Side-chain replacements in a nanobody against AF_1724

The target was the uncharacterized protein AF_1724 from Archaeoglobus fulgidus.

Target sequence: MEEKFRNCILGLAVGDALGMPVEGLSIENIRQLYGEVRDFLPSPYGDLNAGEWTDDTEQMVVLAESILETVYFDPENFAERLKRWFLETNSRRIGPSSTKAISNLMRGVHWTRAGVFSDTCGAAMRVAPIGLVYHFSLNLVERYAEISARVTHTGTAAIGGAVAVAVAIACNVLDFSDEEMLEEVLRRVEAYDNLLAEKIRYANEISDRDVEYAVEKLGNSISSLDVVPMAFYSYFAGKDFEESLIKAVNAGGDADSIAAICGAIKGAKGFAIPERWLEGLKDREFLEELATKLYELHMRIVKLT

Starting nanobody, numbered sequentially along the chain: QVQLQESGGGLVQAGGSLRLSCAASGYIDDSDTMGWYRQAPGKEREFVAAISSTGDTYYADSVKGRFTISRDNAKNTVYLQMNSLKPEDTAVYYCAAFYTEHYTYTIYWGQGTQVTVSS

All structures and binding effects here are model predictions, and experiments might show otherwise.

Trial 1, I107D, left computed binding about level with the starting design, which remained the reference. Ile107, in the binder's CDR3, had no steady contact with the target, and Asp107 only grazed the target's Arg92. Elsewhere, binder Thr54 gained a hydrogen bond to the backbone of target Arg107, while binder Asp32 lost its salt bridge to that arginine. A negative charge suits a site beside Arg92, but aspartate may have been too short to pair with it.

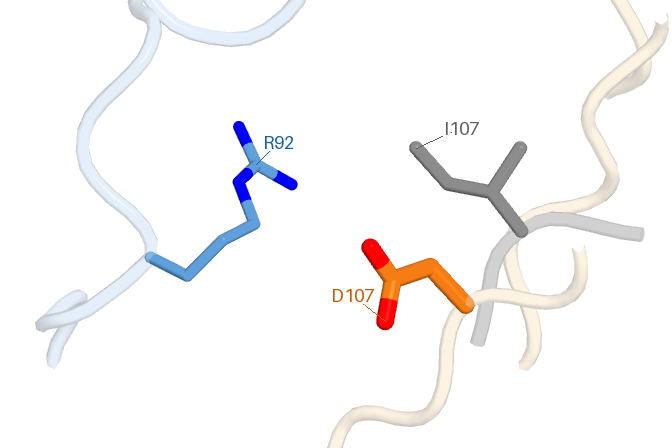
I107D beside target Arg92, with the old side chain in gray, the new one in orange and the target's residues in blue. These views use one predicted model apiece and draw its polar contacts as dashes; the description keeps to bonds found in a majority of the models.

In trial 2, Y103M was predicted to weaken binding and was not kept. The CDR3 tyrosine had rested against the target's Pro96, Lys100 and Val116, whereas methionine retained only Lys100. Nearby, binder Thr100 lost its hydrogen bond to target Ser103. A broad, rigid ring probably covered this largely nonpolar patch better than a narrow, flexible chain could.

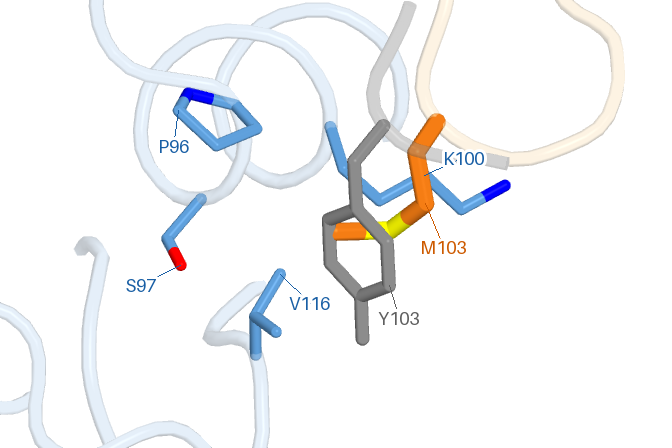
Y103M, with target Pro96, Ser97, Lys100 and Val116.

Trial 3, I107E, was expected to enhance affinity, and this variant became the reference. Where isoleucine had made no lasting contact, Glu107 lay against the target's Arg92 and formed a salt bridge with it. Binder Thr54 also settled against target Arg107, although binder Phe98 lost its packing with target Leu87, as did binder Tyr103 with target Pro96. Glutamate has the same charge as aspartate and is one methylene longer, so the comparison with trial 1 suggested that the charge needed this extra reach to be useful.

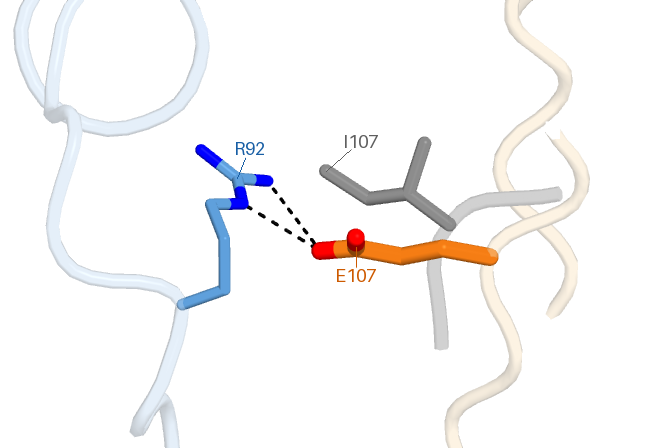
I107E beside target Arg92, with the old binder laid onto the new pose.

With Y103T in trial 4, computed binding went down, so the tyrosine stayed. In the reference its ring lay against the target's Val116, but threonine held no steady contact. The binder shifted its pose, and its Thr33, Thr54 and Tyr58 lost their packing with target Met106, Arg107 and Lys83, respectively. Together with the methionine result, this suggested that position 103 needed a large side chain, perhaps specifically an aromatic one.

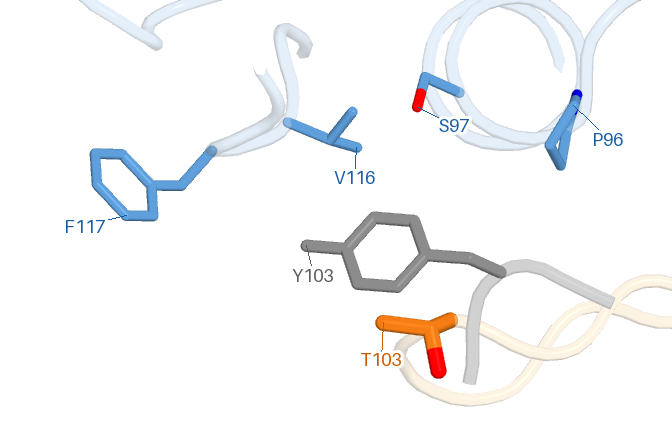
Y103T, with target Pro96, Ser97, Val116 and Phe117.

The replacement in trial 5, T100K, was predicted to weaken binding severely and was dropped. Thr100 of the binder's CDR3 had leaned against the target's Lys100. With lysine in its place, the binder could not be positioned reliably, leaving no new contacts to interpret. One plausible cause was the arrival of a long, positive side chain at a helix already carrying the target's Lys100 and Arg107.

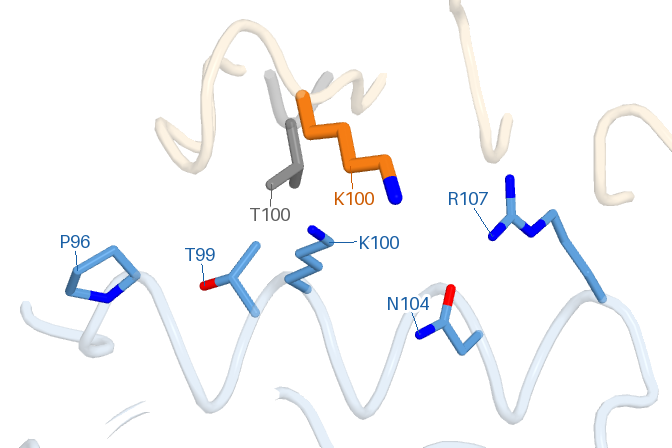
T100K in the binder, with target Pro96, Thr99, Lys100, Asn104 and Arg107.

Trial 6, T33A, was predicted to strengthen binding and joined I107E in the reference. Thr33 in CDR1 had pressed against the target's Met106, while the smaller alanine only brushed that residue and target Leu87. The gains lay around it: binder Asp32 now packed against Met106, binder Ser53 hydrogen-bonded to the Met106 backbone, and binder Asp30 made a backbone hydrogen bond with target Arg107. Binder Tyr58 and Phe98 gave up some packing. Trimming the side chain may have let the neighboring loop residues sit more closely on the target helix.

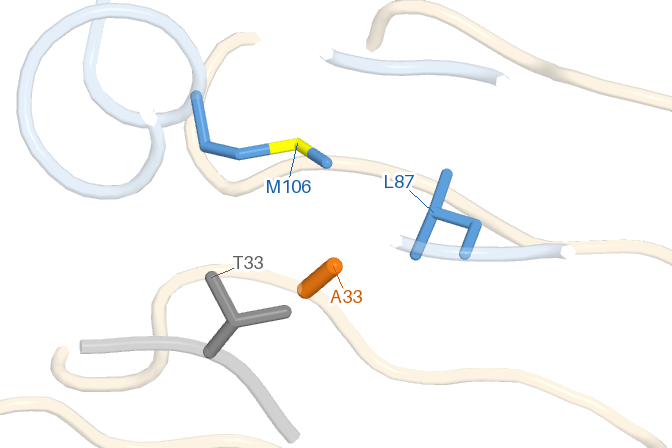
T33A, with target Leu87 and Met106.

D32Y, in trial 7, was expected to reduce affinity sharply, and the reference was unchanged. Asp32 in CDR1 had formed a salt bridge with the target's Arg107, hydrogen-bonded to its Ser103, and fitted against both Ser103 and Met106. The tyrosine variant gave no trustworthy binding pose. Removing the charge and adding a bulky ring probably disrupted a snug polar site, though the two effects could not be separated.

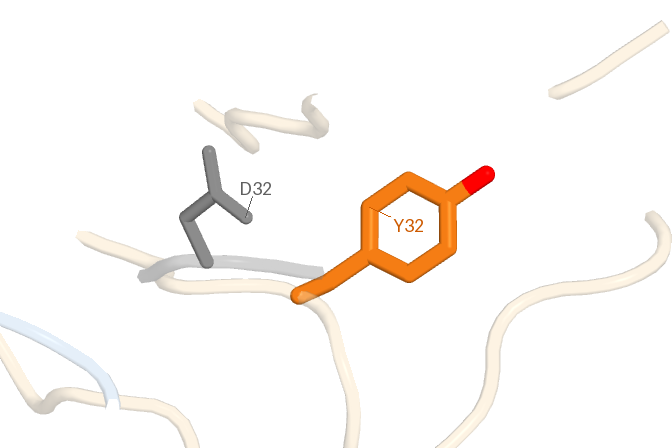
D32Y, with the old binder laid onto the new pose and no target residue close enough to draw.

Trial 8, T100Q, made no appreciable difference to computed binding, so threonine was retained. Glutamine lay against the target's Lys100 and Ser103 just as threonine had, while binder Tyr103 lost its packing with target Pro96 and Lys100. The position thus tolerated a longer neutral side chain, which made charge a likelier explanation than length alone for the result of T100K.

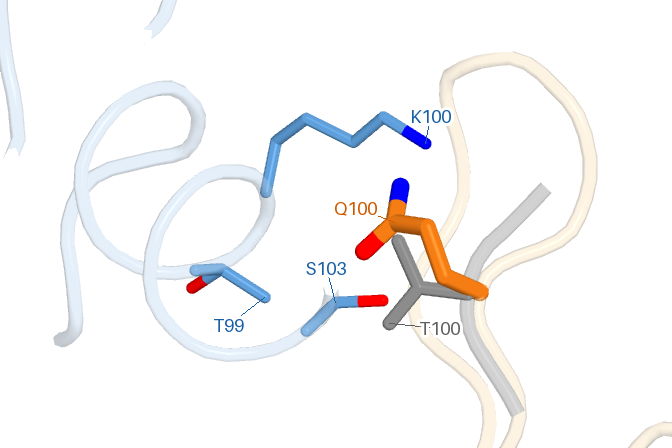
T100Q in the binder, with target Thr99, Lys100 and Ser103.

In trial 9, A33K sent computed binding steeply down and was discarded. Ala33 had sat in light contact with the target's Leu87 and Met106, and with lysine there the complex had no dependable arrangement. A long, charged chain was presumably hard to accommodate beside these hydrophobic residues. The order at this position, alanine ahead of threonine and lysine far behind, was consistent with a tight, nonpolar space.

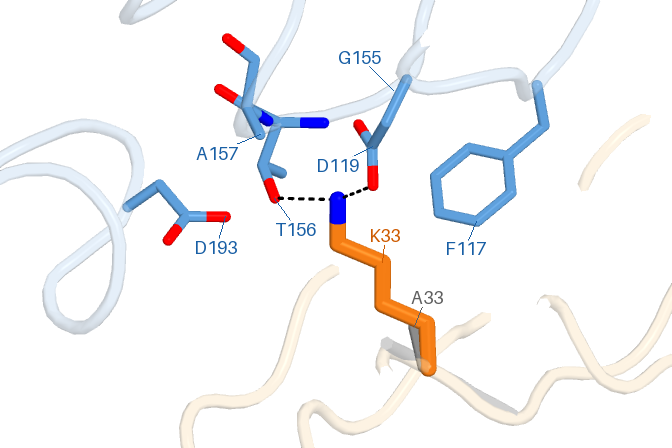
A33K, with the old binder laid onto the new pose and target Phe117, Asp119, Gly155, Thr156, Ala157 and Asp193 drawn.

Trial 10, S52T, was expected to help binding and was carried forward into the reference. Both serine and threonine at this CDR2 position rested on the target's Met106, and elsewhere binder Tyr58 regained its packing against target Lys83. Threonine keeps the hydroxyl and adds a methyl group, which may have fitted the methionine better or steadied the loop. The contacts did not distinguish between these explanations.

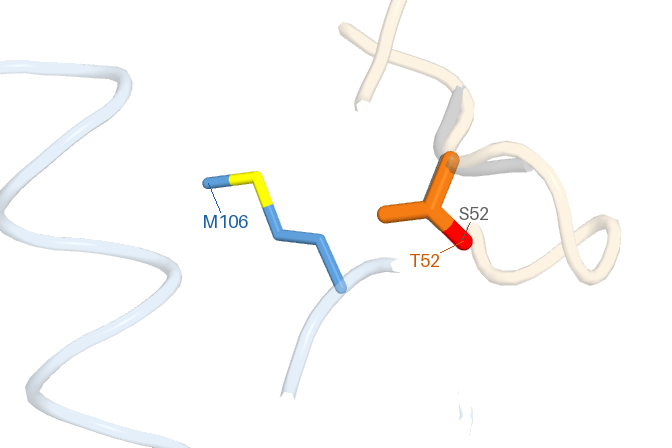
S52T beside target Met106.

For trial 11, D30W, the prediction was weaker binding, and Asp30 was kept. The backbone hydrogen bond between this CDR1 position and the target's Arg107 survived, but the large indole added no packing of its own. Binder Thr100 gained a backbone hydrogen bond with Arg107, and binder Tyr58 lost its packing against target Lys83. The aspartate may have offered a favorable charge near Arg107 even without a direct salt bridge.

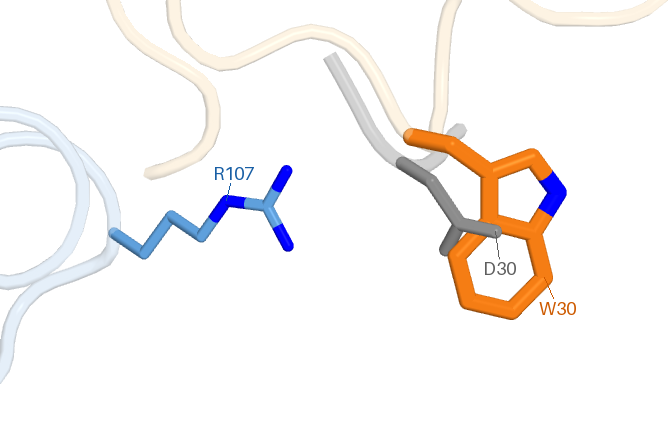
D30W beside target Arg107.

Trial 12, H102S, was expected to leave affinity essentially unchanged and was not adopted. Histidine at this CDR3 position only skimmed the target's Lys100, and serine did the same. Binder Glu44 lost its hydrogen bond to target Asn90 and binder Tyr58 its packing with target Lys83, at no evident cost. The histidine ring appeared to contribute little.

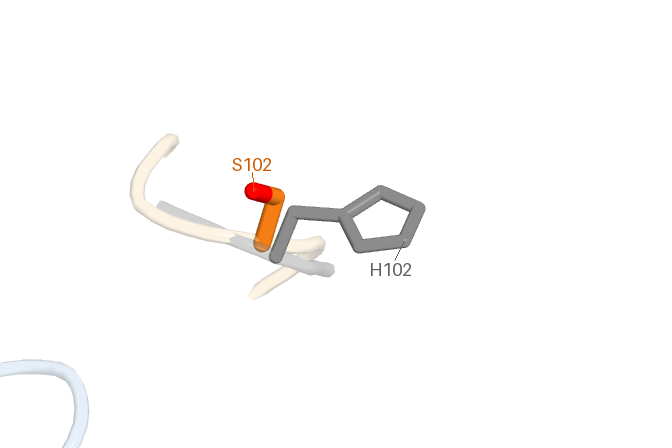
H102S, with no target residue close enough to draw.

With H102D in trial 13, computed binding again held about steady, and the reference stood. Like histidine, aspartate made only glancing contact with the target's Lys100, and no salt bridge formed despite the opposite charges. Arg45 in the binder's framework gained a hydrogen bond to target Asn90. As with I107D, merely placing an acid near a basic residue did not seem sufficient.

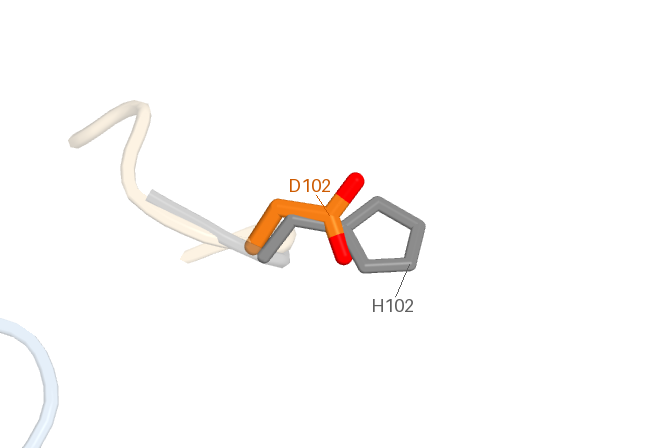
H102D, with no target residue near enough to be shown.

Trial 14, H102G, was predicted to strengthen binding slightly and gave the new reference. Glycine had the same marginal contact with the target's Lys100 as histidine, and nothing changed elsewhere, so the contacts did not explain the gain. Glycine can adopt backbone angles that are less accessible to histidine, serine or aspartate, and it may have eased the turn of CDR3.

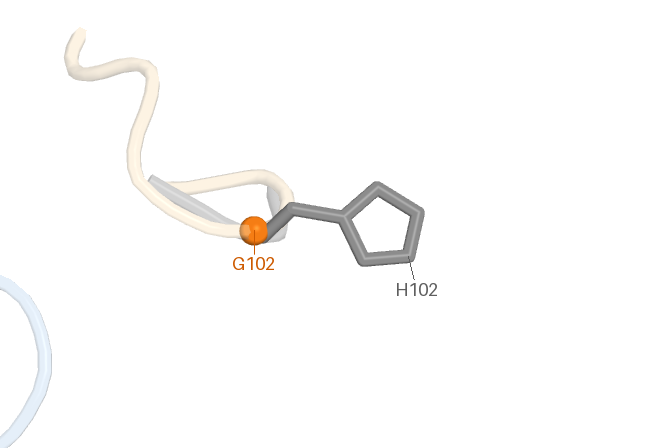
H102G, with no target residue within drawing range.

The best design overall was I107E+T33A+S52T+H102G, which was predicted to bind far more strongly than the start and had a confidently modelled interface.

Final sequence: QVQLQESGGGLVQAGGSLRLSCAASGYIDDSDAMGWYRQAPGKEREFVAAITSTGDTYYADSVKGRFTISRDNAKNTVYLQMNSLKPEDTAVYYCAAFYTEGYTYTEYWGQGTQVTVSS

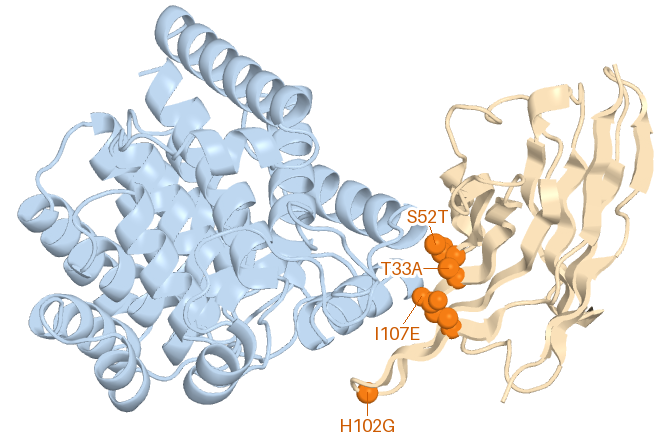
The whole final complex, with the target in pale blue, the binder in pale orange and the side chains that differ from the start as orange spheres.

Taken together, the predictions favored a binder that met this target's arginines with well-placed acids: Asp32 paired with target Arg107, Asp30 close by, and a glutamate at binder position 107, long enough to reach target Arg92. Around target Met106 they favored compact side chains, with alanine at binder position 33 and threonine at 52. In CDR3 they preferred tyrosine at 103, lying on target Pro96 and Lys100, a neutral residue such as threonine or glutamine at 100 and, by a small margin, glycine at 102. The modelled interface also rested on binder Tyr37, Phe47, Ala50, Tyr58 and Phe98 around target Leu87, and on binder Tyr105 against target Phe86 and Thr99, although these positions were never varied. The predictions argued most strongly against lysine at binder position 33 or 100 and tyrosine in place of Asp32, and also against tryptophan at 30 and methionine or threonine at 103.